The target is the polyisoprenoid-binding protein YceI from Cyclobacterium.

Target sequence: MRIALLLACCLTLPGLVEKDTLIIYHKEIIVKGKTSVGSFECSYDSQDGGDTLVFNRPSPVNSSLHFEIPVKDFGCGNFLLNHDFRKTLKAEEYPTCAVSVDRLSKVGQQIFGTIRVRMAGTDLCLEKVSFGQREGRLRGNLQLSMDQLGLDASSRLGGLVQVNEQIDLEINLYLEPS

Starting minibinder: EVVKIVEKIYDGEDLYVYIYDKDGVRNTLFVKNALDQNSMLNFKLKDGDEVAVIIKDGEVYAFYQDGDDLYVVKAQ

Predicted starting complex, target first:
């Protein structure tokens, strides 16, 4: 009786309710920012396929994606931005960064997860990050700051370019069709 | 050395950037409505080398990489 009412609420997303398991075939991480000379996007694109996510309040063992990312594998669209990105993240000292997504859960039609980020020697944990589902993709967006990441947001390129303190991190998880 | 000389010419609000490579070959970059904008543009020279062009406050800067080092040439 009371369970039937909860199931009626889940009928608006039958694919997500009926399946507790999602297969991720493609992962993309995009770091976005603004400068005095325009916006930038630095992206990492993983072709490793086959990650499995389990929804619901899972044991920690079953519900995480973790990947180490060589900082040099981010592409920012040109050599100058690539160079600046690597220098800003102190790639000589910290050649990799890491992203983890775990604790995926659904509350009604909303999907939430915990994102852990390690960049330039700084660790961040962001809980209850909202993921949108659209066109076979789960997308999480985080608004961060250079200060939260322990990064120097001072001028770049000998004072020619100023970087905005706000940084957006976008995580795209591409789902195999069921 | 990848770039010897950079020249800028505004025609109204439009900008022509002339980039002369190490062999003196002129490369032309046209930027529409550049006068009131700050921007960064990618540009590939005829010899295949890459240049990043920054337009800021009406000035033009061409950056290039030679080995592990960055170099800049300010437009005259």
């Amino acid at each position: 009786m009371r369970i039937a009412l909860l199931l009626a609420c889940c009928l608006t997303l039958p694919g997500l309710v009926e399946k507790d398991t999602l297969i991720i075939y493609h992962k993309e991480i995009i770091v976005k920012g603004k400068t005095s000379v325009g916006s930038f996007e630095c992206s990492y694109d993983s072709q490793d396929g086959g990650d499995t996510l389990v929804f619901n309040r899972p044991s920690p063992v079953n519900s995480s994606l973790h990947f180490e990312i060589p900082v040099k594998d981010f592409g920012c669209g040109n050599f100058l931005l690539n160079h600046d990105f690597r220098k800003t993240l102190k790639a000589e000292e910290y050649p990799t960064c890491a992203v983890s997504v775990d604790r995926l859960s659904k509350v009604g039609q909303q999907i939430f997860g915990t994102i852990r980020v390690r960049m330039a020697g700084t660790d961040l944990c962001l809980e209850k990050v909202s993921f949108g589902q659209r066109e076979g993709r789960l997308r999480g967006n985080l608004q961060l700051s250079m200060d939260q990441l322990g990064l120097d947001a001072s001028s770049r390129l000998g004072g020619l370019v100023q970087v905005n303190e706000q940084i957006d991190l976008e995580i795209n998880l591409y789902l195999e069709p069921s | 050395e990848v770039v010897k000389i950079v020249e800028k010419i505004y025609d109204g609000e439009d900008l022509y950037v002339y980039i002369y490579d190490k062999d003196g070959v002129r490369n032309t970059l046209f930027v529409k409505n550049a006068l009131d904008q700050n921007s960064m543009l990618n540009f590939k020279l005829k010899d295949g080398d890459e240049v990043a062009v920054i337009i800021k406050d009406g000035e033009v800067y061409a950056f290039y990489q030679d080995g592990d080092d960055l170099y800049v040439v300010k437009a005259q």

All structures here are computed, so every effect on binding is a prediction rather than a measurement.

## Design 1: F43L, A52V

Binder F43 makes no steady target contact, while A52, on strand 5, rests against target F79 and L80. The pair brings a large predicted loss, with no reliable placement of the binder. Losing F43 might disturb the binder's fold, but the contacts do not reveal the cause.

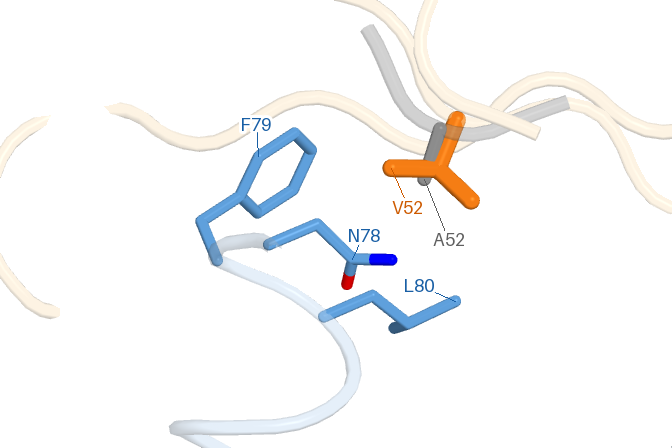
A52V beside target N78, F79 and L80, with the old side chain gray, the new one orange and target residues blue. Here and below, any dashes link polar atoms that lie close in one sampled model; the text goes by what most predictions agree on, which may be fewer bonds.

## Design 2: N42D, I54L

Binder N42, on strand 4, hydrogen-bonds to target N78 and the G77 backbone; I54, on strand 5, touches target L160. The modelled interaction gets weaker. D42 keeps only the N78 contacts, and L54 adds target V37 and V161, but binder M40 leaves target L81 and binder K56 loses a hydrogen bond. Leucine's different branching may unsettle its neighbours, though neither mutation is isolated.

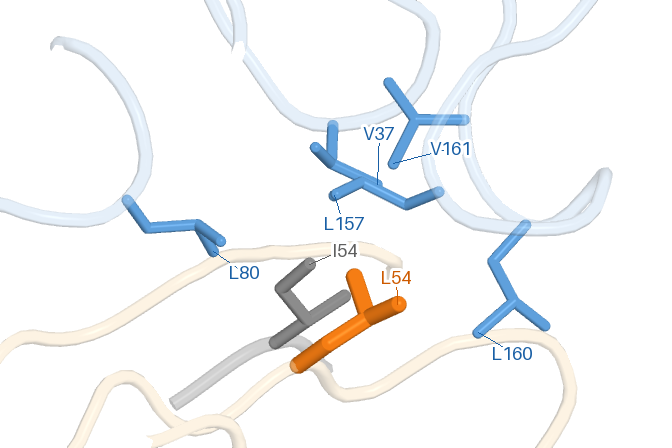
I54L among target V37, L160 and V161.

## Design 3: N38W, L70H

Binder loop residue N38 hydrogen-bonds to the target S36 backbone and touches V37. L70, on strand 7, lies against target F79, L80 and H83. This is a much poorer predicted binder, without a dependable pose. Tryptophan may crowd the loop, and histidine may be too polar for the helical patch.

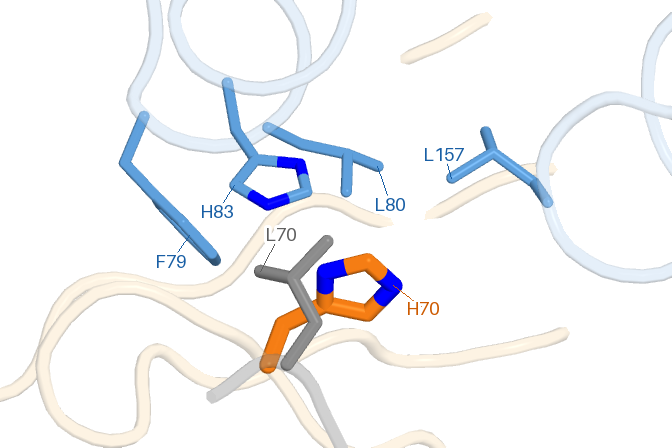
L70H facing target F79, L80 and H83.

## Design 4: M40N, E50K, F63Y

Binder M40, on strand 4, pairs backbones with target V37 and contacts V37, L80 and L81. Binder E50 touches target F79, and F63, on strand 6, meets target L80, L157 and L160. The predicted effect is strongly negative, and no convincing complex forms. Adding an amide and a hydroxyl among leucines could be costly.

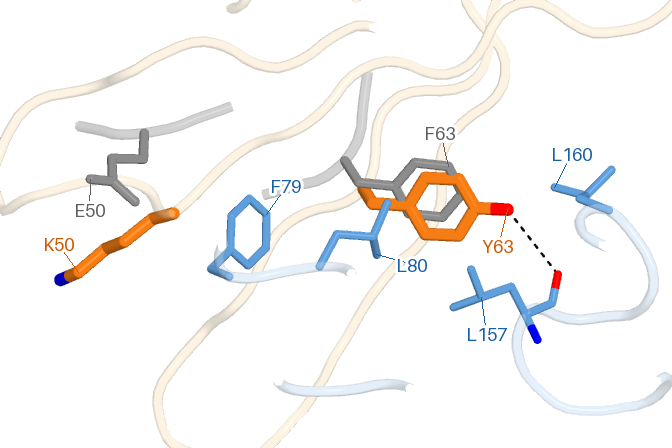
F63Y and E50K near target F79, L80, L157 and L160.

## Design 5: E50R, F63H

Binder E50 borders target F79, and F63 sits among three target leucines. The modelled interaction gets much weaker. The pose shifts, with R50 still on F79 but H63 retaining only target L80. The smaller, more polar ring probably bridges the leucines poorly, although the charge reversal may contribute.

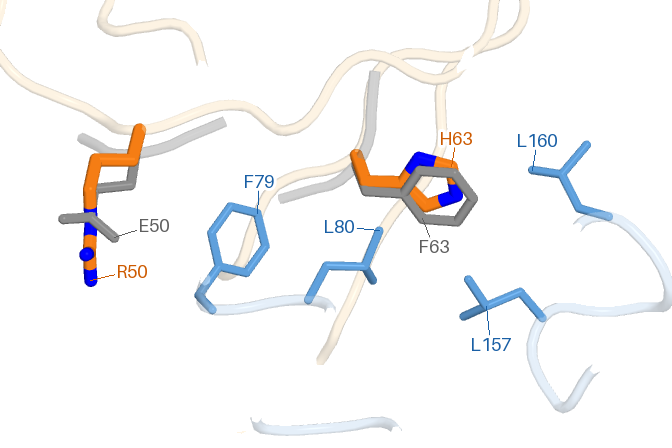
F63H and E50R with target F79, L80, L157 and L160.

## Design 6: S39L, L70Y

Binder S39, on strand 4, only grazes target V37, while L70 contacts target F79, L80 and H83. The result is a predicted gain, and both mutations enter the baseline. L39 remains peripheral. Y70 trades target F79 for L157, and binder E50 also leaves F79. The ring's longer reach may help, but the credit cannot be divided.

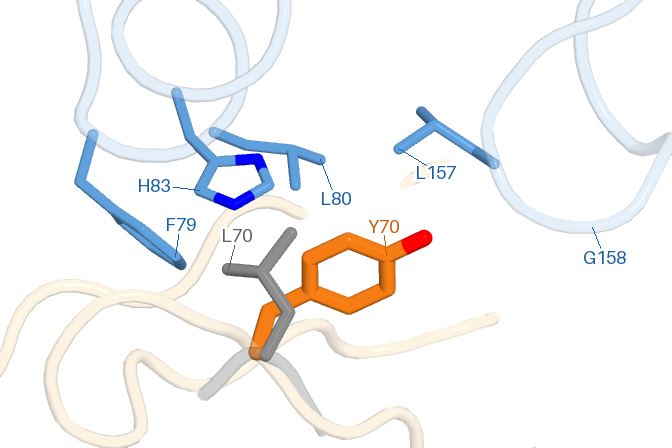
L70Y beside target F79, L80, H83 and L157.

## Design 7: Y61S, F63D

On binder strand 6, Y61 touches target L160, and F63 touches target L80, L157 and L160. A large predicted loss follows, leaving the pose uncertain. Removing both rings probably strips away hydrophobic cover, while aspartate brings a charge that is costly to bury.

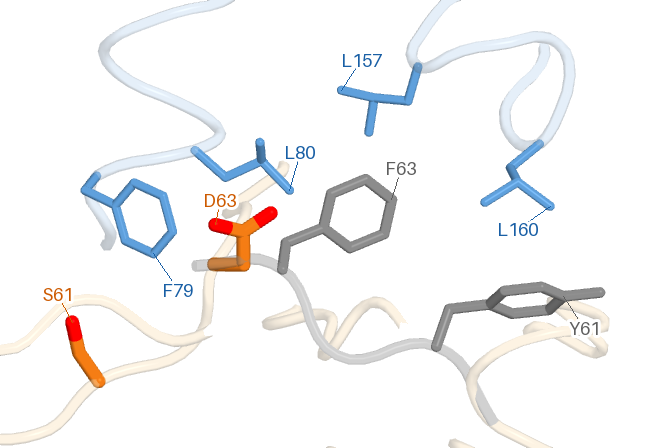
F63D and Y61S overlaid on the baseline pose, near target L80, L157 and L160.

## Design 8: L39K, A52I, D68I

Binder L39 and loop residue D68 lightly brush target V37 and H83, respectively; A52 sits against target F79 and L80. Predicted binding is far poorer, with no trustworthy pose. Isoleucine may be too bulky at 52, though either peripheral mutation could also matter.

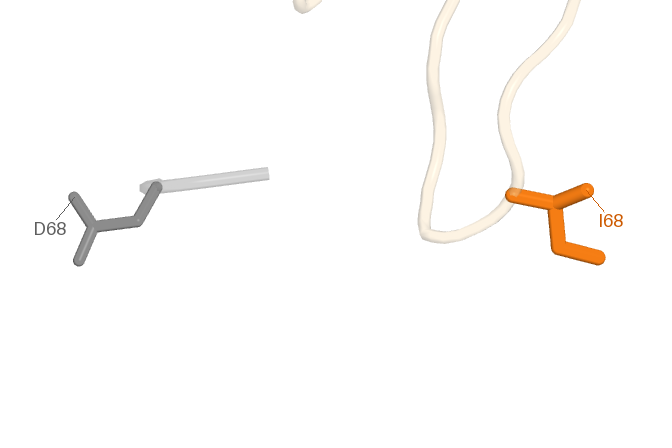
D68I overlaid on the baseline pose, with no target residue close enough to draw.

## Design 9: N42D, A52V, Y70I

In the baseline, N42 touches target N78, A52 meets target F79 and L80, and Y70 contacts target L80, H83 and L157. The modelled interaction gets stronger, and all three mutations carry forward. D42 stays against N78, which V52 now also reaches. I70 exchanges L157 for F79, and binder E50 regains F79.

Branched hydrophobic side chains at 52 and 70 may fit the target helix well together. A52V and N42D each appeared in a predicted loss earlier, so their partner mutations or surroundings probably mattered there.

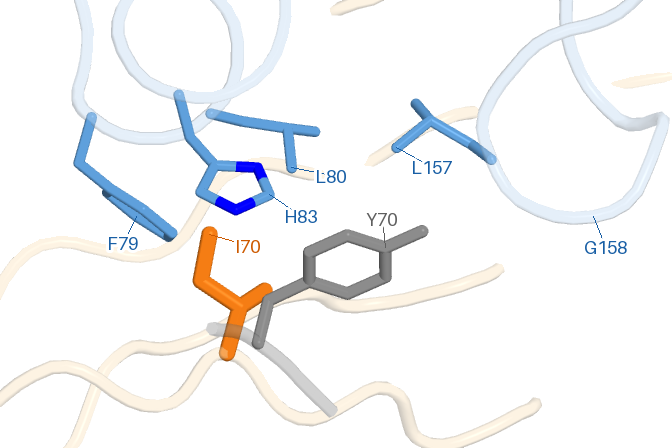
Y70I against target F79, L80, H83 and L157.

## Design 10: M40E, Q65L

Binder M40 shares a backbone hydrogen bond with target V37 and nestles against V37 and L81. Q65, on strand 6, touches target F79. The predicted effect is strongly negative, and the binder cannot be placed reliably. A carboxylate between nonpolar target residues is the likelier problem.

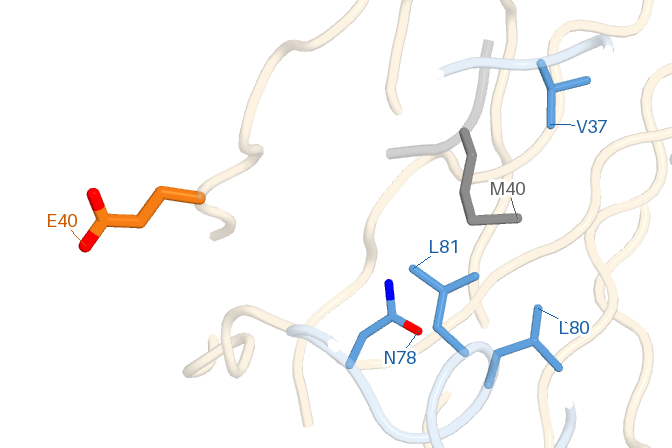
M40E overlaid on the baseline pose, near target V37, L80 and L81.

## Design 11: L39V, K56V

Binder L39 skims target V37, and K56, on strand 5, leans on target L160. This is a better predicted binder and becomes the baseline. V39 stays marginal, V56 keeps the L160 contact, and binder I54 now joins it, while binder N38 loses its packing against V37. Valine favours strands and, at 56, may suit the target leucine better than charged lysine does.

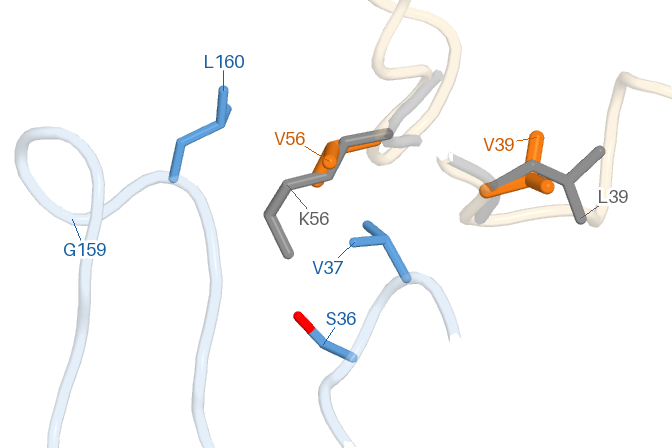
K56V and L39V near target S36, V37 and L160.

## Design 12: Y64V, Q65L

On binder strand 6, Y64 hardly reaches target F79, whereas Q65 lies against it. Predicted binding is essentially unchanged, and the baseline stays. L65 keeps F79, although binder F63 loses it and binder I54 and V56 lose target L160. Tolerance of Q65L here points to M40E as the main liability in design 10.

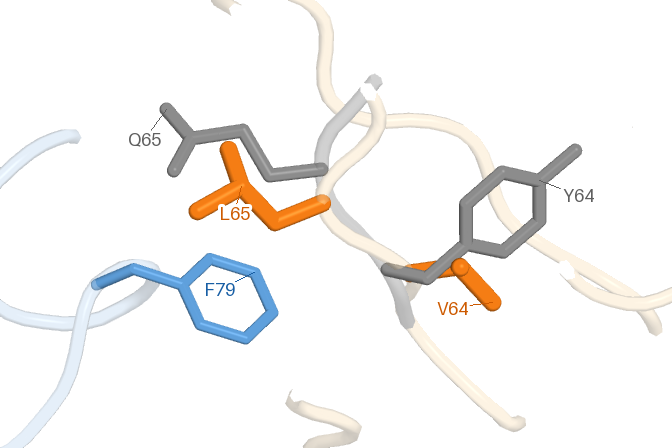
Q65L and Y64V beside target F79.

## Design 13: I54V, Y61I

Binder I54 and Y61 meet target L160 from adjacent strands. Shrinking both gives a large predicted loss. I61 still touches L160, but V54 has no steady contact. Binder M40 also loses its backbone bond and packing with target V37, and D42 its bond to target N78. Bulk beside L160 may therefore help seat the whole sheet.

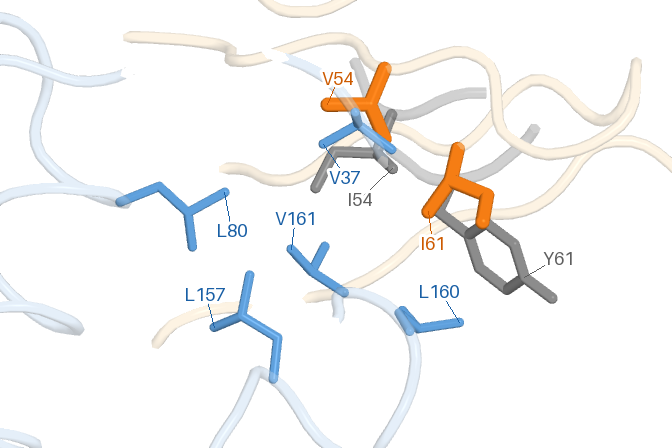
I54V and Y61I near target V37, L157, L160 and V161.

## Design 14: K8R, V39S, D42N

Binder K8, on strand 1, has no lasting target contact; V39 grazes target V37, and D42 hydrogen-bonds to target N78. The predicted effect is about neutral, so none is kept. N42 adds packing with N78 and a bond to the target G77 backbone, and binder N38 regains V37. Positions 39 and 42 appear tolerant of these swaps, hinting that K56V mattered more in design 11.

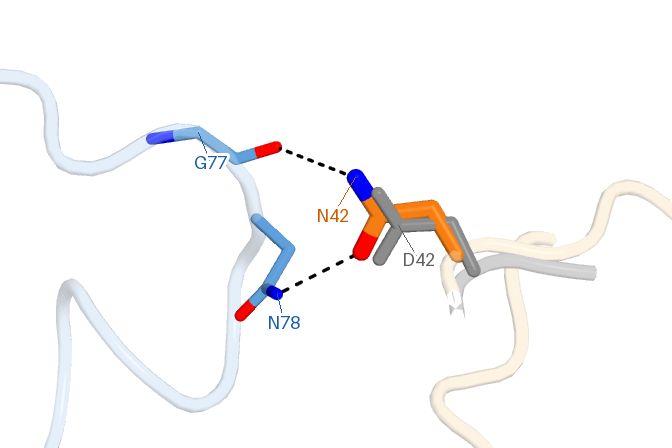
D42N beside target G77 and N78.

## Design 15: M40R, D42T, F63R

Binder M40 contacts target V37 and L81, D42 bonds to target N78, and F63 covers target F79, L80 and L160. The modelled interaction becomes far weaker, with no credible pose. Two arginines in largely nonpolar surroundings are a plausible cause, and they obscure any effect of threonine.

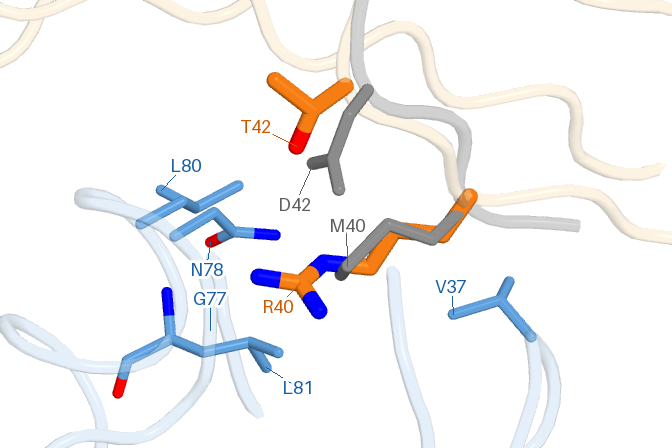
M40R and D42T overlaid on the baseline pose, near target V37, N78 and L81.

## Design 16: N38L, D42V, F63M

Binder N38 lies at the fringe of target S36 and V37, D42 bonds to target N78, and F63 meets target F79, L80 and L160. The predicted loss is large. L38 packs against S36 and V37, V42 touches N78 without a hydrogen bond, and M63 contacts only target L80 and L157. Binder M40 loses its backbone pairing, and I54 leaves target L160. The added hydrophobic contact apparently cannot replace the ring and hydrogen bonds.

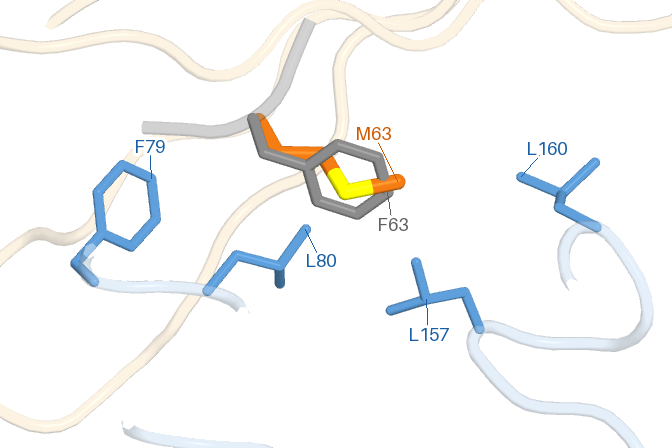
F63M among target F79, L80, L157 and L160.

## Design 17: N38L, Y64F, I70H

Binder N38 brushes target S36 and V37, Y64 skims target F79, and I70 rests on target F79, L80 and H83. This is a far poorer predicted binder, and its placement is unresolved. Histidine may again be too polar at 70, but as in design 3, N38 changes alongside it.

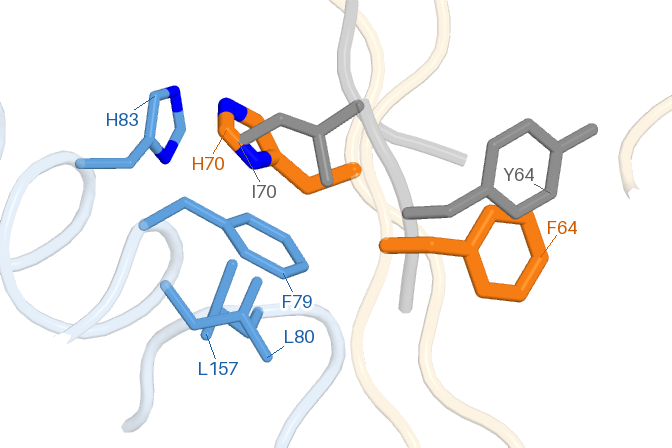
I70H and Y64F near target F79, L80 and H83.

## What the predictions favour

Design 11 is the best overall, carrying S39V, N42D, A52V, K56V and L70I relative to the start. It is a far better predicted binder than the starting design, with a confidently modelled interface.

Final sequence: EVVKIVEKIYDGEDLYVYIYDKDGVRNTLFVKNALDQNVMLDFKLKDGDEVVVIIVDGEVYAFYQDGDDIYVVKAQ

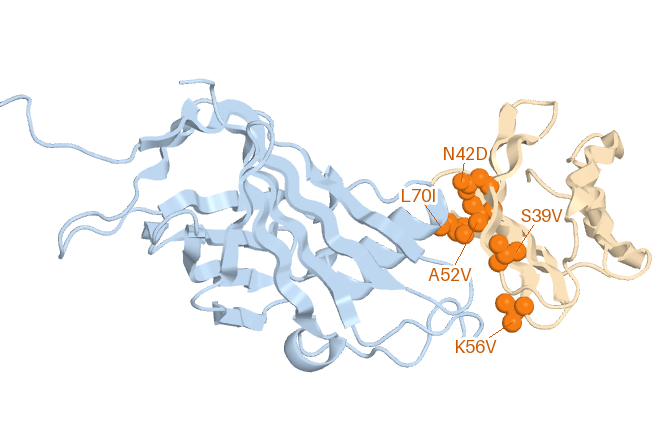
The final complex, with the target pale blue, the binder pale orange and side chains that differ from the start as orange spheres.

The predictions favour a largely hydrophobic sheet face covering the target's F79–L81 helical patch and loop residues V37 and L160. Because every design combines mutations, preferences at single positions remain inferences.

On the binder, the preferred centre is phenylalanine at 63 and methionine at 40, whose backbone pairs with target V37. Valine at 52 and a hydrophobic residue such as isoleucine at 70 suit the helix, while I54, V56 and Y61 gather around target L160. Binder position 42 accepts aspartate or asparagine, either able to hydrogen-bond to target N78, and positions 39 and 65 allow some variety.

The predictions argue against polar or charged replacements at binder positions 40 and 63, and against shrinking 54 and 61 together. With less certainty, they also disfavour methionine at 63, histidine at 70, isoleucine at 52 and bulky hydrophobic residues at 38.